User: A tryptophan in a loop, next to a valine, marks this site on a VOC domain-containing protein. The binder is a helical minibinder of 73 residues.

Target sequence: MRAGAVMRESLCGGPPRSARPAPPSEAVPPGACPIPSRPPRRGGPTVDRMSARFDAIGMVVSDMAASVAFYRRLGFAFPEGAETQGHVEAGLPGGLRFMMDTEEVVRSFHTEWRPPAGEGRTSLALRCDSPADVDALFGEMTAAGSRFELKPFDAVWGQRYAVLLDPDGNGVDLFAPLPAAE

Starting binder: NNPGETMDDVQELADEIADYFEREGNPAGAEAFRRRAADPAFRQAVLDNLREHGELGRRLMLKNLISKFGKVR

Here is the predicted structure of the unmutated complex.
């Protein structure tokens, strides 16, 4: 009898040789002019690499209706009726999700939760298709009552650039590459 | 606006960026940035940004110029 006992490695603990987990597409500050040269995603036959994948980002909001309105104007797609929910999600490209929870929902399982003090430690950056789109979207947002830190300007790092504030004071940067000046 | 900003402040920012690249072992980035920072039109644009946007503009310029020229290796 040939020993046909096949020793199969259990895969439950063995993520593949992904040399590095792909970072989340970096929330690079839009002024960073960063990533026109970011390498493309590695396609290819090696599919057994990662034990975890970036799936969602979430925030806690003080006023769901205001935050839904703000982020919808920026192009986030929330379900109908999101304004009154304690938890909402907007789908993003690649199956990612942008999630928001009310403070009430967070306190329902973390009664001591408090908003962080001081400046935030994260920000969002939205790439627009053109400098004109930066200005148009900024104008639409501020006409609807959104606060801002910087009106659109031509940044020395080669972008049209602006900084909005969301209803909780989080920075949301709008940017687009400027055309080459030559 | 901050009318006290001068070309000395522009030079200070530029030196800070170049020194960052030297410390990080990226002399190509430092050289590329120094070439850009020698352009008088660029220096004037930096000064205008400092005068119009103050410390927030300075921090954004530091961050974004470091990112842009850090891709040069």
């Amino acid at each position: 009898m040939r020993a046909g006992a096949v020793m199969r490695e259990s895969l439950c603990g063995g993520p593949p040789r992904s040399a590095r987990p792909a970072p989340p597409s970096e929330a690079v500050p839009p002024g960073a002019c960063p990533i026109p040269s970011r390498p493309p995603r590695r396609g290819g036959p090696t599919v057994d690499r990662m034990s975890a994948r970036f799936d969602a980002i979430g925030m806690v909001v003080s006023d769901m209706a205001a935050s839904v309105a703000f982020y919808r104007r920026l192009g986030f797609a929330f379900p109908e009726g999101a304004e009154t929910q304690g938890h909402v999600e907007a789908g993003l490209p690649g199956g990612l999700r942008f999630m928001m929870d009310t403070e009430e929902v967070v306190r329902s399982f973390h009664t001591e939760w408090r908003p962080p003090a001081g400046e935030g430690r994260t920000s969002l950056a939205l790439r627009c298709d053109s400098p004109a789109d930066v200005d148009a979207l900024f104008g639409e947002m501020t006409a609807a009552g959104s606060r801002f830190e910087l009106k659109p300007f031509d940044a020395v790092w080669g972008q049209r650039y602006a900084v909005l504030l969301d209803p909780d004071g989080n920075g949301v940067d709008l940017f687009a590459p400027l055309p080459a000046a030559e | 606006n901050n009318p006290g900003e001068t070309m000395d402040d522009v030079q200070e920012l530029a030196d800070e960026i170049a020194d960052y690249f030297e410390r990080e072992g990226n002399p190509a980035g430092a050289e590329a940035f120094r070439r850009r920072a020698a352009d008088p039109a660029f220096r004037q644009a930096v000064l205008d940004n400092l005068r119009e946007h103050g410390e927030l503009g300075r921090r954004l310029m530091l961050k974004n110029l470091i990112s842009k020229f850090g891709k040069v290796r």

How do they meet?

Model: All structures and outcomes here are computed predictions of the interface, not measurements. The binder's helix 4 gathers Leu60, Met61, Asn64, Leu65 and Lys68 around target Trp157, while Phe42 and Val46 of helix 3 rest on target Val156. Binder His53 and Leu56 meet target Leu150. Each mutant is compared with the parent, the best design so far.

User: What does p.Ala45Glu + p.Leu56Asn do?

Model: The mutant is predicted to bind worse. In the parent, Ala45 grazes target Val156, and Leu56 lies against target Glu149 and Leu150. Polar replacements may suit these largely nonpolar contacts poorly, but no reliable pose emerges to show it.

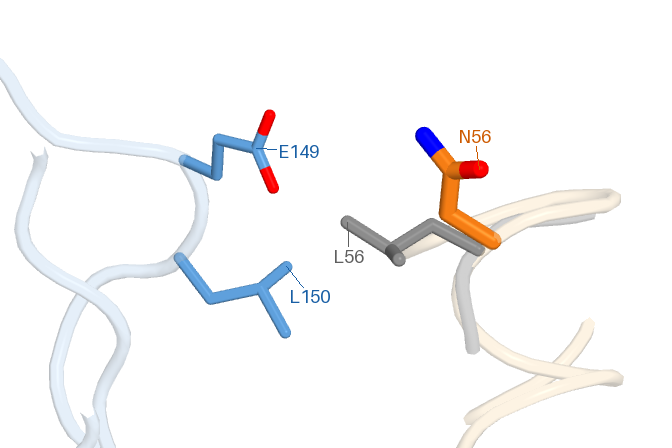
Swap p.Leu56Asn overlaid on the parent's pose near target Glu149 and Leu150, with the old side chain gray, the new one orange and target residues blue. Throughout, dashed lines are the polar contacts of just the one model drawn; only those that persist from model to model count as bonds in the text.

User: And p.His53Lys + p.Asn64Arg + p.Ser67Val + p.Lys71Tyr?

Model: The predicted effect is negative. Binder positions 67 and 71 have no lasting target contact, but His53 sits against target Leu150 and Phe153, and Asn64 against Trp157. Flexible, charged chains may fit those surfaces less well, though the mutant's placement is uncertain.

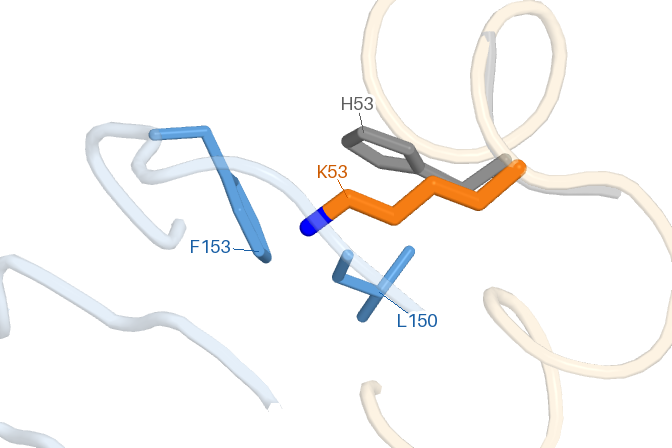
Swap p.His53Lys overlaid on the parent's pose beside target Leu150 and Phe153.

User: What about p.Asn49Gln + p.Asn64Phe?

Model: The modelled interface improves greatly, and this becomes the parent. In helix 3, Asn49 only brushes target Phe153. Gln49, one carbon longer, lies against Phe153, Ala155 and Val156 and hydrogen bonds to the backbone of Asp154 and Val156. In helix 4, Phe64 keeps the contact with target Trp157 and adds Tyr161, giving both rings an aromatic partner. The binder also repositions, and either swap or both could account for the gain.

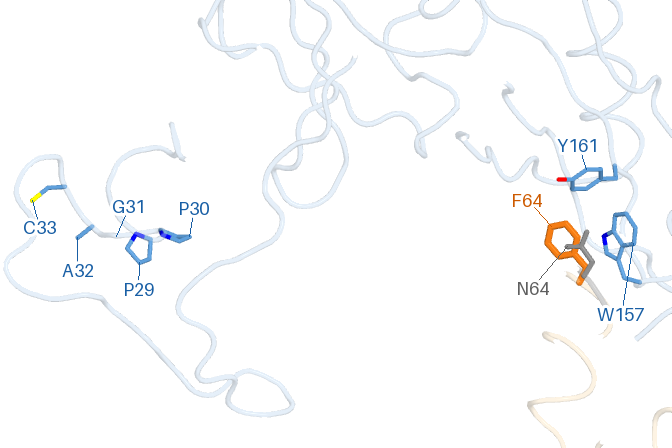
Swap p.Asn64Phe with target Trp157, Tyr161 and the stretch from Pro29 to Cys33.

User: How does p.Phe42Met + p.Gln49Lys + p.Met61Asp + p.Leu65Met fare?

Model: It ranks far worse. With no dependable pose, the reasons are inferred from the parent. Lysine cannot both donate and accept hydrogen bonds as the Gln49 amide can, and Asp61 puts a charge where methionine covers target Val156 and Trp157. The methionines replacing Phe42, near Val156, and Leu65, against Trp157, are milder changes.

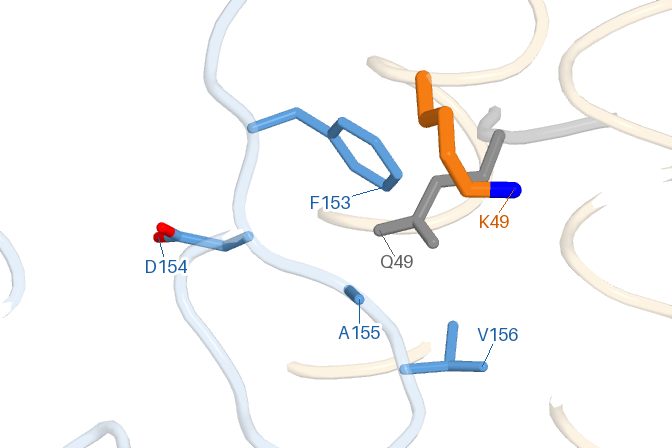
Swap p.Gln49Lys beside target residues Phe153 to Val156.

User: What happens with p.Gln49Glu + p.Leu56His + p.Lys68Arg?

Model: This is predicted to be severely damaging, and the binder cannot be placed reliably. Glutamate has glutamine's shape but lacks its hydrogen bond donor, and brings a negative charge near target Asp154. Histidine may be a poorer partner than leucine for target Leu150, while Lys68 only skims Trp157 and Gly158 in this parent. No single swap can be blamed.

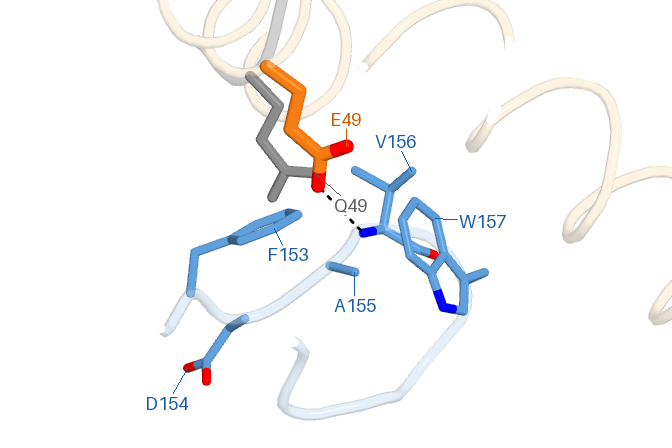
Swap p.Gln49Glu with target residues Phe153 to Trp157.

User: And p.Glu5Tyr + p.Gly29Gln + p.Met61Ile?

Model: The set is predicted to be tolerated, with no real gain, so the parent stays. Binder positions 5, in a loop, and 29, in helix 2, hold no contact with the target before or after. Despite a shift in pose, Ile61 covers target Val156 and Trp157 as methionine does, suggesting that either hydrophobic chain can serve.

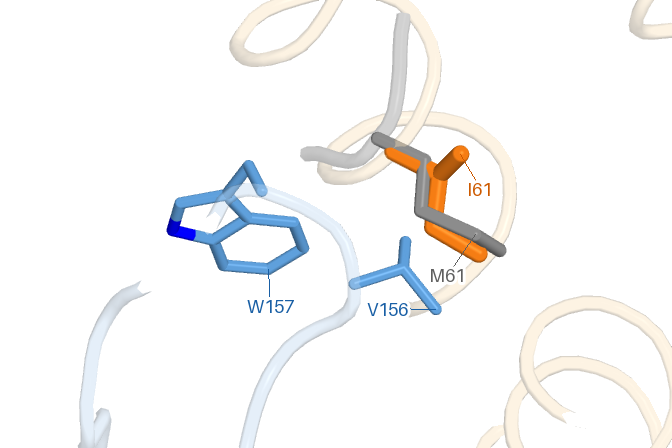
Swap p.Met61Ile beside target Val156 and Trp157.

User: What does p.Phe42Trp + p.Met61Ile give?

Model: The modelled interface deteriorates sharply. Trp42 only grazes target Val156, like the phenylalanine it replaces, and Ile61 retains Val156 and Trp157. The binder moves, but these contacts do not explain the loss.

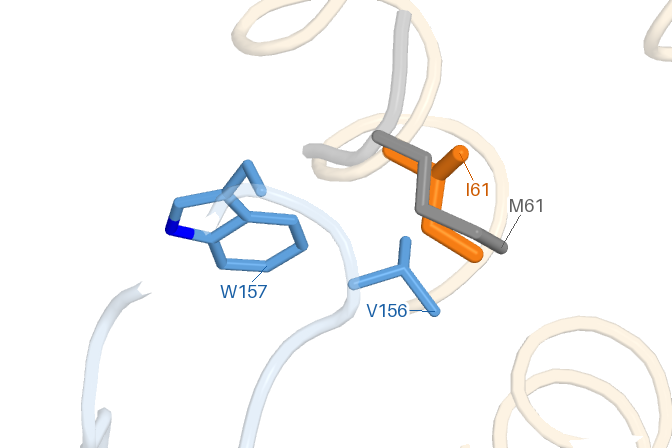
Swap p.Met61Ile with target Val156 and Trp157.

User: And p.Ala14Leu + p.Phe42Trp + p.Met61Ile?

Model: This mutant is predicted to bind better than the parent, and all three swaps carry forward. In its altered pose, Trp42 settles against target Val156 and hydrogen bonds to its backbone, which a phenylalanine ring cannot do. Ile61 keeps the same partners.

The only difference from the previous mutant is Leu14 in helix 1, which has no stable target contact. It may change the packing of the binder's own helices so that the tryptophan sits productively.

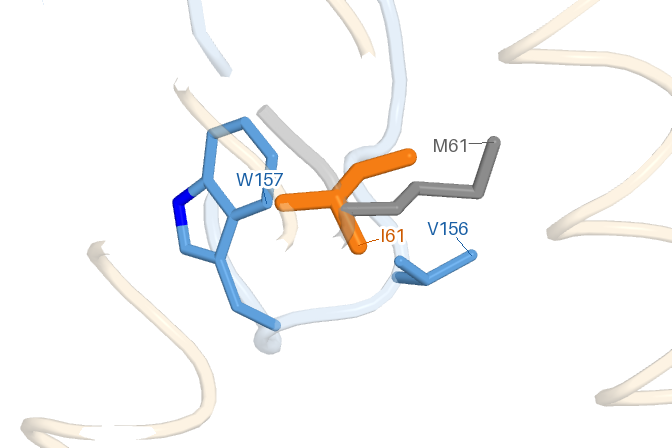
Swap p.Met61Ile next to target Val156 and Trp157.

User: What is the effect of p.Asn26Met + p.Glu31Ala?

Model: The ranking is essentially unchanged, and the parent is kept. Neither binder position 26, in a loop, nor 31, in helix 2, engages the target with either side chain.

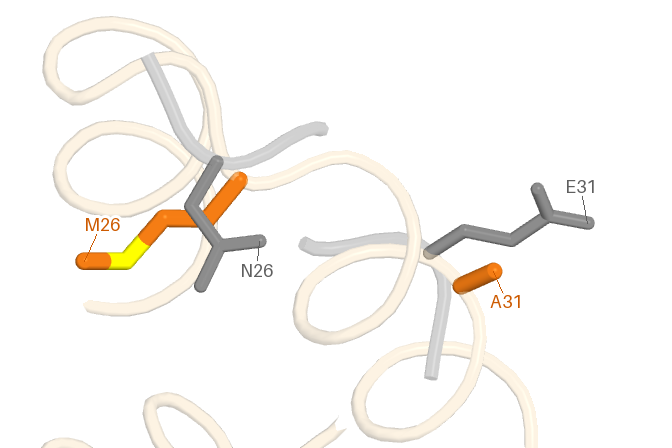
Swaps p.Asn26Met + p.Glu31Ala, with no target residue near enough to draw.

User: How about p.Gly4Asp + p.Asn26Met + p.Ala30Leu + p.Leu62Tyr?

Model: The combination is predicted to be advantageous and becomes the parent. Binder positions 4 and 26 lie in loops, 30 in helix 2 and 62 in helix 4. None has a persistent target contact before or after, so contacts leave the gain unexplained. An effect on the binder's fold is possible.

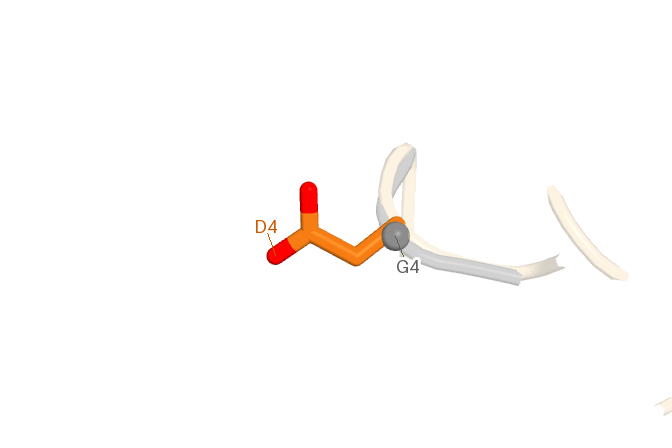
Swap p.Gly4Asp with the old binder overlaid on the new pose and no target residue within drawing range.

User: What about p.Arg59Phe + p.Lys68Ala?

Model: It ranks worse. In the current parent, both residues make polar links from helix 4: Arg59 forms a salt bridge with target Glu119, and Lys68 hydrogen bonds to the backbone of Trp157. Phenylalanine and alanine can supply neither link. Both lose touch with the target as the pose changes, which plausibly explains the decline.

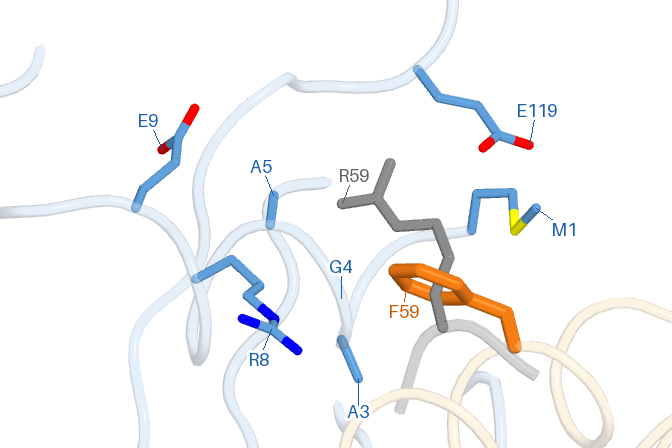
Swap p.Arg59Phe with target Glu119 and N-terminal residues including Arg8 and Glu9.

User: And p.Gln49Tyr + p.Leu56Trp + p.Leu60Val?

Model: The predicted effect is strongly negative. Tyrosine replaces the amide that bonds to the target backbone, tryptophan adds bulk beside target Glu149 and Leu150, and valine has less reach than Leu60 toward Trp157 and Tyr161. Poor fit is a reasonable guess, since no trustworthy pose is available.

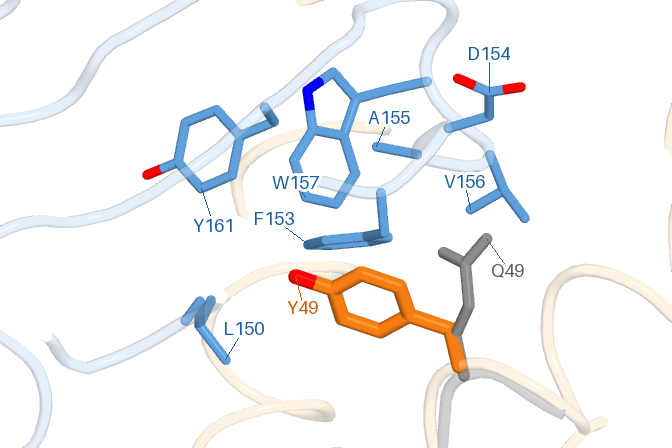
Swap p.Gln49Tyr overlaid on the parent's pose near target Leu150, Phe153 to Trp157, and Tyr161.

User: What comes of p.Asp9Asn + p.Arg59Ala + p.Leu65Phe?

Model: The mutant is predicted to bind much worse. Position 9, in helix 1, stays clear of the target, while Ala59 gives up the salt bridge to target Glu119. Phe65 adds target Val156 to leucine's contact with Trp157, but the binder shifts. Gln49 loses its hydrogen bond to the Asp154 backbone, and Lys68 loses its bond to the Trp157 backbone. The extra packing apparently cannot repay those losses.

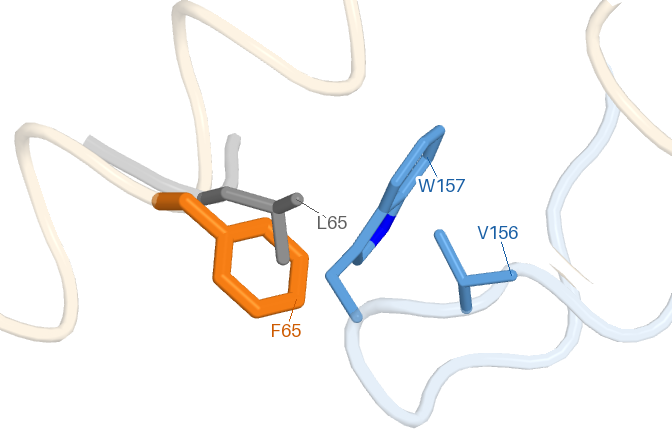
Swap p.Leu65Phe beside target Val156 and Trp157.

User: And p.Ala45Val + p.Gln49Asn + p.Leu56Phe?

Model: It ranks far below the parent. Val45 presses more fully on target Val156 than alanine does, and Phe56 retains Glu149 and Leu150. Asn49 keeps the backbone hydrogen bonds and the Phe153 contact but no longer lies against Ala155 and Val156. The pose changes, and Trp42 and Lys68 lose their bonds to the target backbone. A shorter amide or the bulkier residues may be displacing the helices.

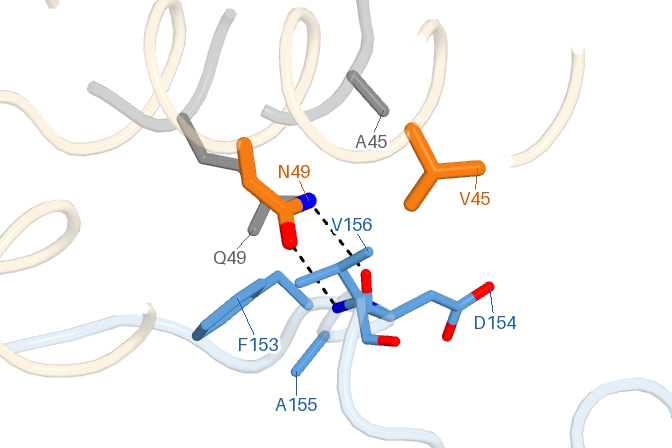
Swaps p.Gln49Asn + p.Ala45Val with target residues Phe153 to Val156.

User: What does p.Thr6Ile + p.Glu16Gln do?

Model: The modelled interface deteriorates. Binder positions 6, in a loop, and 16, in helix 1, make no sustained target contact in either form. The pose moves, for reasons the contacts do not reveal.

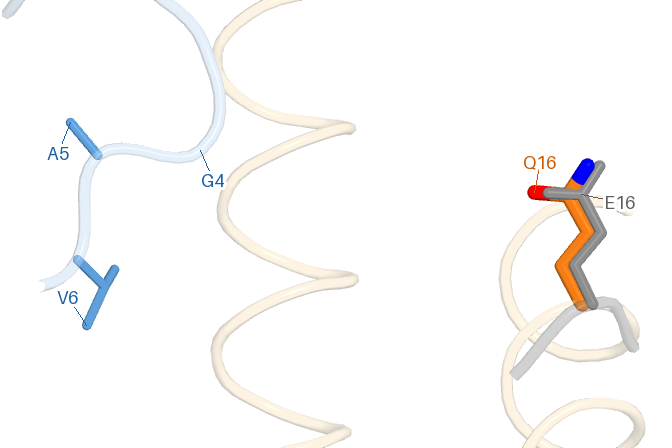
Swap p.Glu16Gln near target Gly4, Ala5 and Val6.

User: Which design comes out best overall?

Model: It is the parent carrying p.Gly4Asp + p.Ala14Leu + p.Asn26Met + p.Ala30Leu + p.Phe42Trp + p.Asn49Gln + p.Met61Ile + p.Leu62Tyr + p.Asn64Phe. It is predicted to bind far better than the start, with a confidently modelled interface.

Final binder: NNPDETMDDVQELLDEIADYFEREGMPAGLEAFRRRAADPAWRQAVLDQLREHGELGRRLIYKFLISKFGKVR

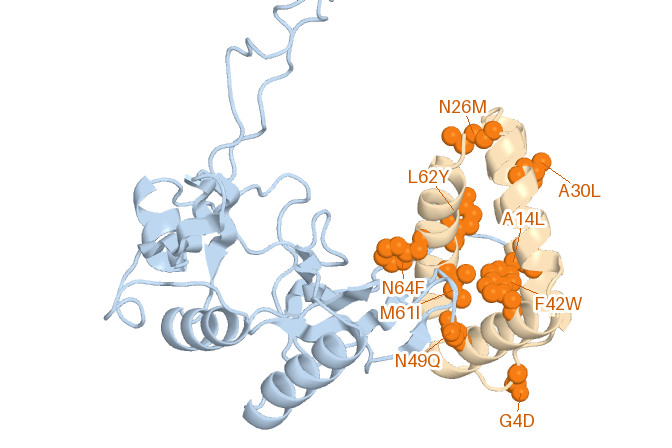
The whole final complex, with the target pale blue, the binder pale orange and side chains that differ from the start as orange spheres.

User: So what does this target want from a binder?

Model: The predictions favor hydrophobic cover for target Val156, Trp157 and Tyr161, supplied by binder Val46, Leu60, isoleucine or methionine at 61, aromatic Phe64 and Leu65. Binder His53 and Leu56 extend the contact to target Leu150.

They also favor polar groups that reach the target backbone: the Gln49 amide to Asp154 and Val156, Lys68 to Trp157, and Trp42 to Val156, the last seen only with Leu14 present. Positively charged Arg59 pairs with target Glu119.

The predictions argue against replacing Gln49 or Leu56, putting charges into the hydrophobic patch, or trading polar links for extra bulk, although each warning comes from swaps made in combination. Positions away from the target also need checking, since they can move the predicted outcome either way.